Researcher: The target is a bacterial clan AA aspartic protease, and the site spans several strands with neighbouring helices and loops. The binder is an antibody Fv, numbered sequentially along each chain.

Target: MAGMGLVYAEIELVRGADVVLAQEGFIEPEQIRRCTVQALVDSGATMLAIPEIVRSQLELRKTREIEADLADGSSVSLDVVGPIEVRFQNRRTFVEAIVTPNSTTVLLGAIPMEGMDVLIDPKRQRLIVNPESPEIAKMMLM

Starting design: VH: QVQLVQSGAEVKKPGASVKVSCKAFGYTFTDHLMHWVRQAPGQGLEWVGWILPLSGGTNYAQKFQGRVTMTRDTSISTAYMELSRLRSDDTAVYYCARGDKKEGAFMIWGQGTMVTVSS VL: DIQMTQSPSSVSASVGDRVTIACRASESISELLNWYQQRPGKAPQLLIYAADNLASGVPSRFSGSGSGTDFTLTINSLQPEDFATYYCQQNFITPYTFGGGTKLEIK

Backbone model:
């Protein structure tokens, strides 16, 4: 049953450099580059992954590269871009993202999920803020 | 029982502003994005933007940036869309719509508010 | 912005016919394509979400298919209530955009 158990969430992706520039008074808040996307929530993935259209719309700069091993035994070099502020409901976090060429899927991995203190409600199959702390993110420092 | 009820039709002159309301019933108003979509007479649908009632955060289509303001009053479960510096090509039916599927599709729509801009 | 192109812009058909409506995105949107039905004077209603999922309460004669850039809405065995305008919409990335619509008329 393809598609059963897939969880999507509407998240906002904000160019992190623009957030800082606006905070420092160098640009107006209206100039902050941002978009909203449907992201596949994938707790098995580590990072935020974005396709080229999202990178281009936010004008995200490469910060480094990583090597990724493909299923066929080959490897590819992927750009890491950022910073990106990810927002879901009343939660937000700053992360980097890998750019996945030839993909149209935004993947919301464990790092941004933990930073926002959000989780998958398995009964309703949707992303929710931590119900034990709905107003403010809660984290373990151990 | 989930429904969205919008304010009545408006007639405006060019240069004026209009504020349309959308009252939510039967669900937790703060938990879902509220979208605004317009339709000029005899034309297709055009997305205007969204508001998240929980935070008041918004996202507007570039075409409307600087002329549209979306707000809400959580105490009465009501979203608002204000469009300023009206032009005749702003004549349209304005809908509010809530996404209530995990993929963000617009399952619930208001009945629409006709805004007519004529000189 | 992602442009959505629907074809045909109108189609005439009879009750009992099978009708297919196409929607093409200017860039890949994966499966994040919705279909809406709008009867004259009414708000749109969701038919299909995520390319091929039937919304609650929608008859099984409606089906959707496609991924990437090319999508199809199919109506099998048209009923009198199916004569309306149909819109596709991408909700992958803002601004969310709609196709130009396909008006389905009784022959």
């Amino acid at each position: 049953m393809a598609g059963m158990g897939l969880v999507y969430a509407e998240i906002e992706l904000v160019r992190g450099a623009d957030v800082v520039l606006a905070q420092e008074g160098f640009i107006e808040p209206e100039q902050i580059r941002r978009c909203t996307v449907q992201a596949l929530v994938d707790s098995g993935a580590t990072m935020l992954a974005i396709p080229e259209i999202v990178r281009s719309q936010l004008e995200l700069r490469k910060t480094r590269e990583i090597e990724a091993d493909l299923a066929d035994g080959s490897s590819v070099s992927l750009d890491v871009v950022g910073p990106i502020e990810v927002r879901f409901q009343n939660r937000r976090t700053f992360v980097e993202a890998i750019v996945t060429p030839n993909s149209t899927t935004v993947l919301l991995g464990a790092i941004p999920m933990e930073g926002m203190d959000v989780l998958i409600d398995p009964k309703r199959q949707r992303l929710i803020v931590n119900p034990e702390s709905p107003e403010i993110a809660k984290m373990m420092l151990m | 029982q989930v429904q969205l009820v919008q304010s009545g039709a408006e007639v405006k002159k060019p240069g004026a502003s209009v504020k349309v309301s959308c009252k939510a019933f039967g669900y937790t108003f703060t938990d879902h994005l509220m979208h605004w979509v317009r339709q000029a007479p005899g034309q297709g649908l055009e997305w205007v933007g969204w508001i998240l009632p929980l935070s008041g955060g918004t996202n507007y289509a570039q075409k409307f940036q600087g002329r549209v303001t979306m707000t809400r009053d959580t105490s009465i479960s009501t979203a608002y869309m204000e469009l300023s510096r009206l032009r005749s090509d702003d004549t349209a039916v304005y809908y509010c719509a809530r996404g209530d599927k995990k993929e963000g599709a617009f399952m619930i729509w208001g009945q629409g508010t006709m805004v007519t801009v004529s000189s | 912005d992602i442009q959505m192109t629907q074809s045909p812009s109108s189609v005439s058909a009879s009750v009992g016919d099978r009708v297919t409506i196409a929607c093409r995105a200017s860039e890949s949107i994966s499966e994040l394509l919705n279909w809406y039905q709008q009867r004259p004077g009414k708000a749109p209603q969701l038919l299909i979400y995520a390319a091929d999922n039937l919304a609650s309460g929608v008859p099984s004669r409606f089906s959707g298919s496609g991924s990437g850039t090319d999508f199809t809405l199919t109506i099998n065995s048209l009923q009198p209530e199916d004569f309306a305008t149909y819109y596709c919409q991408q909700n992958f990335i803002t601004p969310y955009t709609f196709g130009g619509g396909t008006k389905l008329e009784i022959k």

Modeller: Every structure and binding effect I describe is a computed prediction, not an experimental finding.

Researcher: If we introduce heavy-chain S55T, should we expect the binder to improve?

Modeller: Yes, a large improvement is expected. The starting design has no reliable placement on the target, whereas this candidate settles with heavy-chain Thr55, in CDR-H2, against target Asn90. Threonine keeps serine's hydroxyl and adds a methyl group, which may supply packing surface or steady the loop. This becomes the working design.

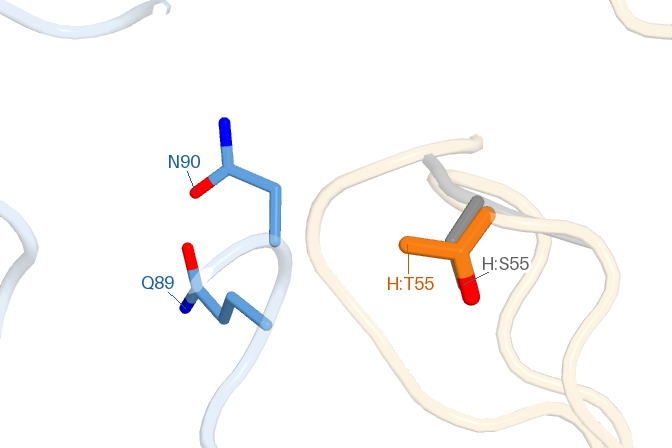
Heavy-chain S55T with target Gln89 and Asn90, showing the old side chain in gray, the new in orange and target residues in blue. Dashes in these pictures mark polar contacts in a single prediction; some don't hold up in repeat predictions, and the text doesn't count them.

Researcher: Could heavy-chain L33N weaken the interaction?

Modeller: Unlikely; predicted binding stays similar. In CDR-H1, leucine rests against target Glu10, and asparagine hydrogen-bonds to it instead. Elsewhere, light-chain Ile93 loses its packing on target Val54 and Gln57, while heavy-chain Lys101 no longer sits near the similarly charged target Arg126. Gains and losses may cancel. The working design keeps leucine.

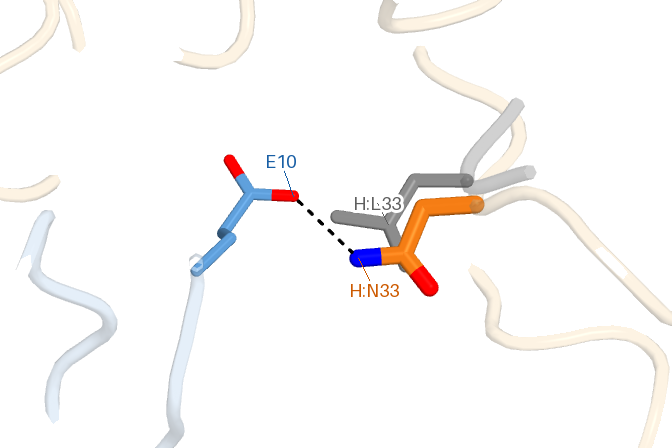
Heavy-chain L33N with target Glu10.

Researcher: Are light-chain F92Y and Y96N together likely to hurt?

Modeller: Yes, they are predicted to hurt badly. In CDR-L3, light-chain Phe92 packs against target Ile53 and Val106 and shares a backbone hydrogen bond with target Gln38, while light-chain Tyr96 hydrogen-bonds to target Glu10. With both replaced, the binder cannot be placed confidently. This candidate alone cannot apportion the blame, and neither replacement is kept.

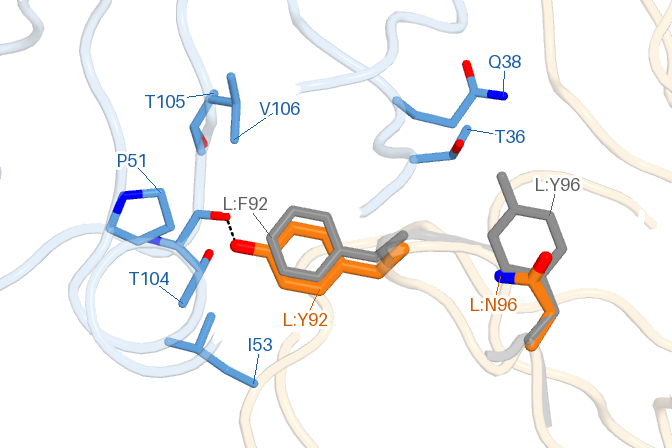
Light-chain F92Y and Y96N with target Thr36, Gln38, Ile53, Thr104 and Val106.

Researcher: Tighter or looser binding after light-chain F92V?

Modeller: Looser, by prediction. Valine preserves the backbone bond to target Gln38 but loses the packing on target Ile53 and Val106. It is hydrophobic, yet apparently too short to reach that patch, so phenylalanine stays.

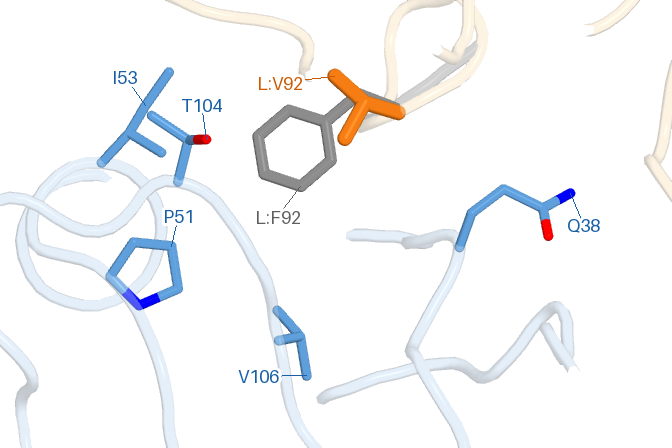
Light-chain F92V with target Gln38, Ile53 and Val106.

Researcher: Does light-chain F92Y alone improve binding, or is it a liability?

Modeller: It's a predicted liability. Tyrosine retains the backbone bond to target Gln38 and the contact with Ile53, but trades target Val106 for Thr104, packing there and hydrogen-bonding to its backbone. Both valine and tyrosine lose target Val106, suggesting that this nonpolar contact matters. The earlier pair fares worse still, so light-chain Y96N probably adds damage there. The working design is unchanged.

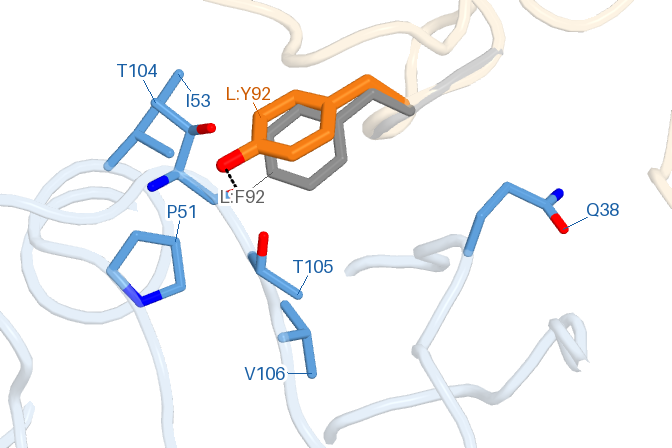
Light-chain F92Y with target Gln38, Ile53, Thr104 and Val106.

Researcher: Would heavy-chain L54D with E103T hurt how this binder sticks?

Modeller: No, the prediction shows no real effect. Heavy-chain Leu54 lies against target Gln89 and Asn90, whereas aspartate only grazes Asn90. At heavy-chain position 103, in CDR-H3, glutamate and threonine both just brush target Gln38. The lost packing may be cheap, or the replacements may offset each other. Neither is carried forward from this candidate.

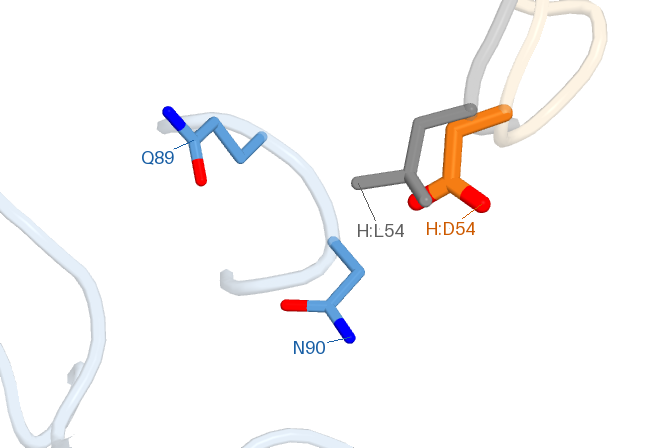
Heavy-chain L54D with target Gln89 and Asn90.

Researcher: If we introduce light-chain E31L and T94Q, should we expect an improvement?

Modeller: No, expect a steep decline. Light-chain Glu31, in CDR-L1, has no consistent target contact here. Light-chain Thr94 packs against target Thr36, bonds to that residue's backbone through both its own backbone and its hydroxyl, and makes another backbone hydrogen bond to target Gln57. The candidate has no dependable bound arrangement. Longer glutamine plausibly disrupts this close pairing, though neither replacement is isolated. Both are dropped.

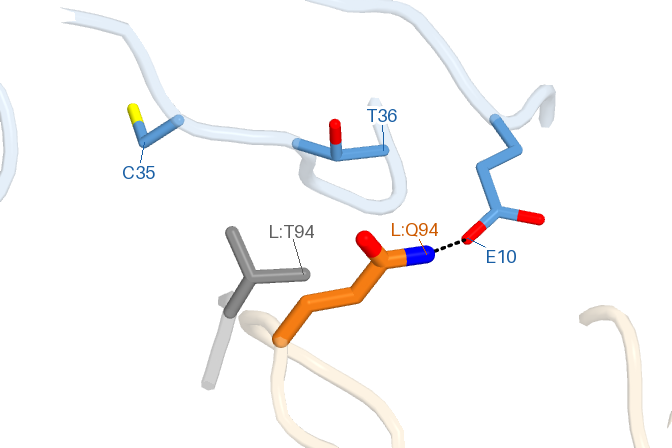
Light-chain T94Q with target Glu10, Cys35 and Thr36.

Researcher: Could heavy-chain D31E with E103T weaken the interaction?

Modeller: Unlikely; they are predicted to strengthen it. In CDR-H1, heavy-chain Asp31 makes no lasting contact, while the longer glutamate just reaches target Gln89. Heavy-chain position 103 goes from brushing target Gln38 to bonding with it through the threonine's backbone. Either or both could be responsible, and both enter the working design.

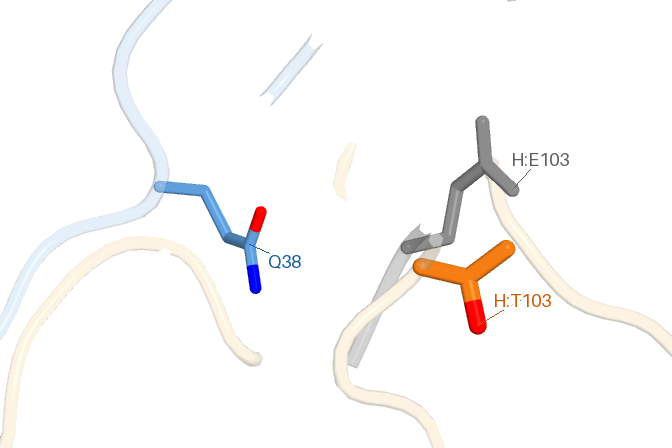
Heavy-chain E103T with target Gln38.

Researcher: Are heavy-chain G104R and light-chain E27V likely to hurt?

Modeller: Yes, modelled binding weakens. Heavy-chain Gly104, in CDR-H3, skims target Glu10 and Gln38, and arginine packs against Gln38. Light-chain Glu27, in CDR-L1, rests on target Ile53, which the shorter valine hardly reaches. The cost could come from that lost packing or from losing glycine's flexibility. Neither replacement stays.

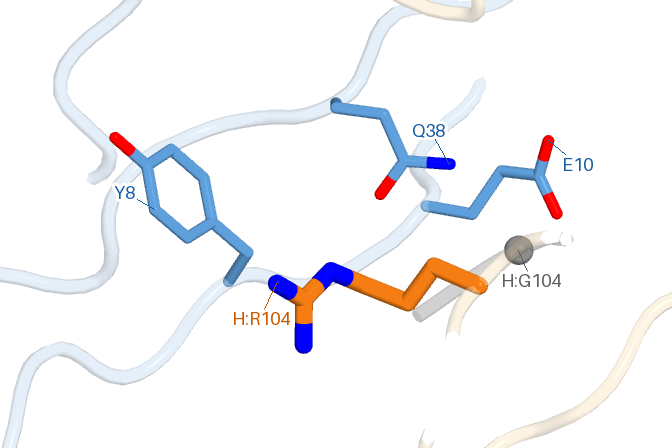
Heavy-chain G104R with target Tyr8, Glu10 and Gln38.

Researcher: Tighter or looser after heavy-chain N59Y with light-chain I93N?

Modeller: Much looser, by prediction. Heavy-chain Asn59, in CDR-H2, hydrogen-bonds to target Thr36, and light-chain Ile93 nestles among target Cys35, Val37, Val54 and Gln57. After the replacements, no convincing placement emerges. Polar asparagine probably suits that largely nonpolar patch poorly, and tyrosine may be too bulky beside target Thr36, but their effects cannot be separated. Both are rejected.

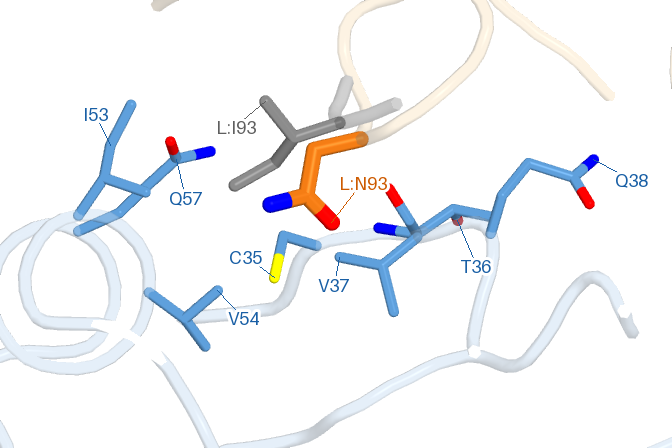
Light-chain I93N, laid onto the earlier design's pose, with target Cys35, Val37, Val54 and Gln57.

Researcher: Does heavy-chain W50D improve binding, or is it a liability?

Modeller: It's a liability in the predictions. Heavy-chain Trp50, in CDR-H2, packs against target Glu12 and Thr36 and hydrogen-bonds to the latter. Aspartate holds no stable contact, and heavy-chain Thr55 also loses its packing on target Asn90. A new hydrogen bond from heavy-chain Asn59 to target Glu12 apparently cannot make up for the broad ring. Tryptophan stays.

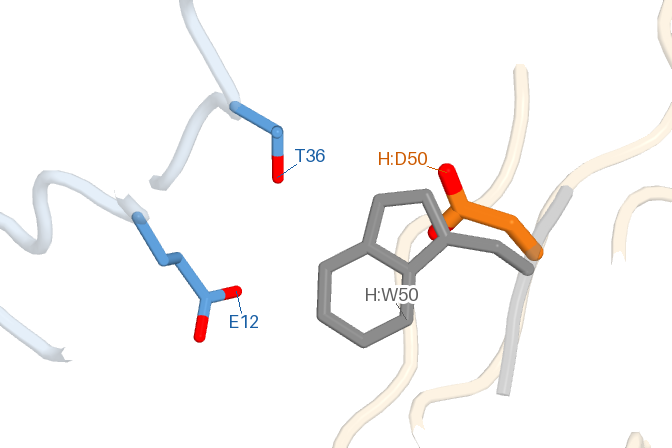
Heavy-chain W50D with target Glu12 and Thr36.

Researcher: Would heavy-chain T58W hurt how the binder sticks?

Modeller: No, it's predicted to help. This CDR-H2 threonine only grazes target Glu12 and Arg34, whereas tryptophan lies against target Glu30, in a helix, and Arg34, in a strand. Long charged side chains offer carbon surface to an aromatic ring, which may explain the gain. Heavy-chain Lys102 also picks up packing on target Arg126. The replacement joins the working design.

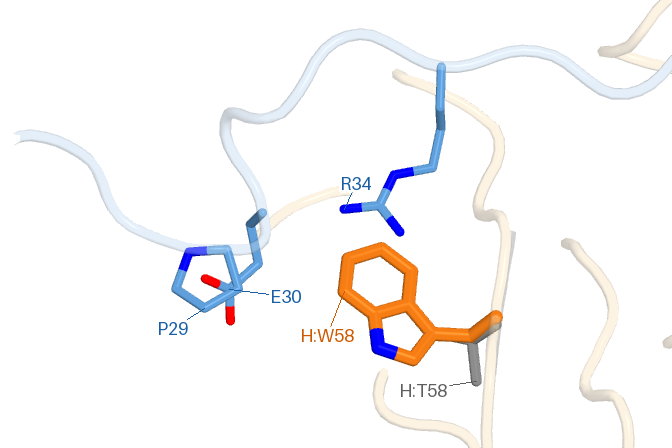
Heavy-chain T58W with target Pro29, Glu30 and Arg34.

Researcher: If we introduce heavy-chain T103R, should we expect an improvement?

Modeller: No, expect a decline. In the current working design, heavy-chain Thr103 only lightly contacts target Gln38. Arginine bonds to that residue through its own backbone and packs against target Tyr8, but light-chain Ser30 loses its hydrogen bond to target Thr104. Accommodating the larger residue may disturb the interface elsewhere; the local contacts alone don't explain the decline. Threonine stays.

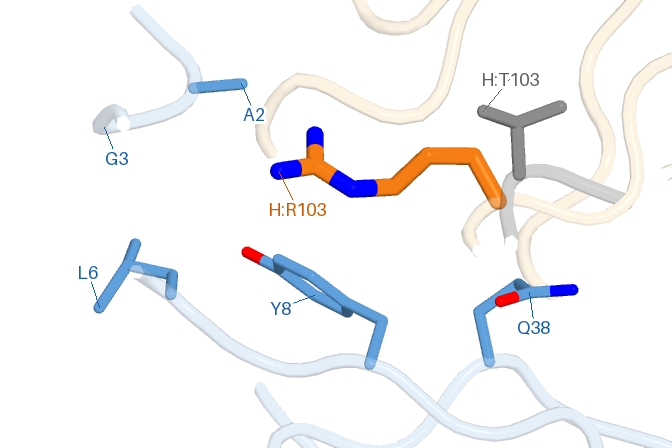
Heavy-chain T103R with target Ala2, Tyr8 and Gln38.

Researcher: Could heavy-chain L54I with K102Q weaken the interaction?

Modeller: Yes, weaker binding is expected. Isoleucine keeps leucine's packing on target Asn90 but loses Gln89. In CDR-H3, glutamine retains lysine's contact with target Arg126 and adds a hydrogen bond to the backbone of target Arg124, while heavy-chain Lys101 stops packing on Arg126. The candidate containing heavy-chain L54D also loses target Gln89 without a net penalty, so that loss is an uncertain explanation. Neither replacement is kept.

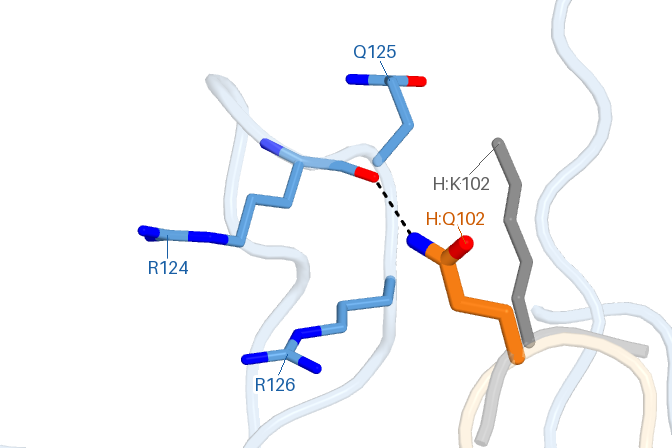
Heavy-chain K102Q with target Arg124, Gln125 and Arg126.

Researcher: Which design ranks highest overall?

Modeller: The one carrying heavy-chain D31E, S55T, T58W and E103T, with the light chain unchanged. Its predicted binding is far better than the start's, and its interface is modelled with confidence.

Final design: VH: QVQLVQSGAEVKKPGASVKVSCKAFGYTFTEHLMHWVRQAPGQGLEWVGWILPLTGGWNYAQKFQGRVTMTRDTSISTAYMELSRLRSDDTAVYYCARGDKKTGAFMIWGQGTMVTVSS VL: DIQMTQSPSSVSASVGDRVTIACRASESISELLNWYQQRPGKAPQLLIYAADNLASGVPSRFSGSGSGTDFTLTINSLQPEDFATYYCQQNFITPYTFGGGTKLEIK

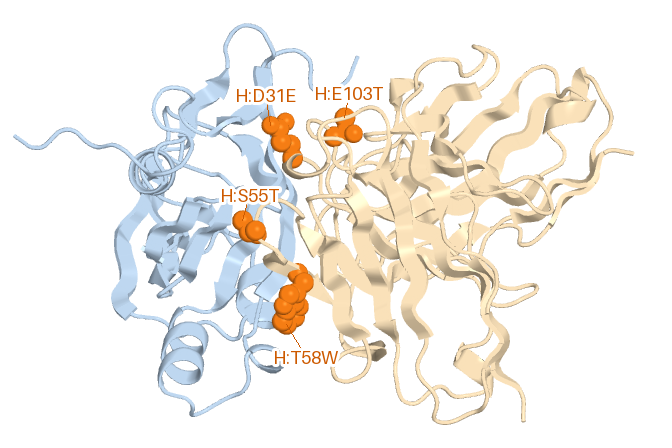
The whole final complex, with the target pale blue, the binder pale orange and side chains that differ from the start as orange spheres.

Researcher: What does this target want from a binder?

Modeller: The predictions favor a CDR-L3 that pairs its backbone with the target strand at Thr36 and Gln38. Light-chain position 92 does best with a nonpolar ring reaching target Ile53 and Val106. On evidence from paired replacements, the predictions also favor hydrophobic light-chain Ile93, compact light-chain Thr94 with its hydroxyl, and light-chain Tyr96 bonding to target Glu10.

On the heavy chain, they favor tryptophan at 50 against target Glu12 and Thr36, threonine at 55 against target Asn90, and tryptophan at 58 against target Glu30 and Arg34. Heavy-chain Glu31 and Thr103 are favored as a pair, and heavy-chain position 33 accepts leucine or asparagine.

They disfavor shrinking light-chain Phe92 or adding a hydroxyl to it, exchanging heavy-chain Trp50 for a small acid, and placing arginine at heavy-chain 103 or possibly 104. A new hydrogen bond often fails to improve predicted binding here when existing packing is lost along the way.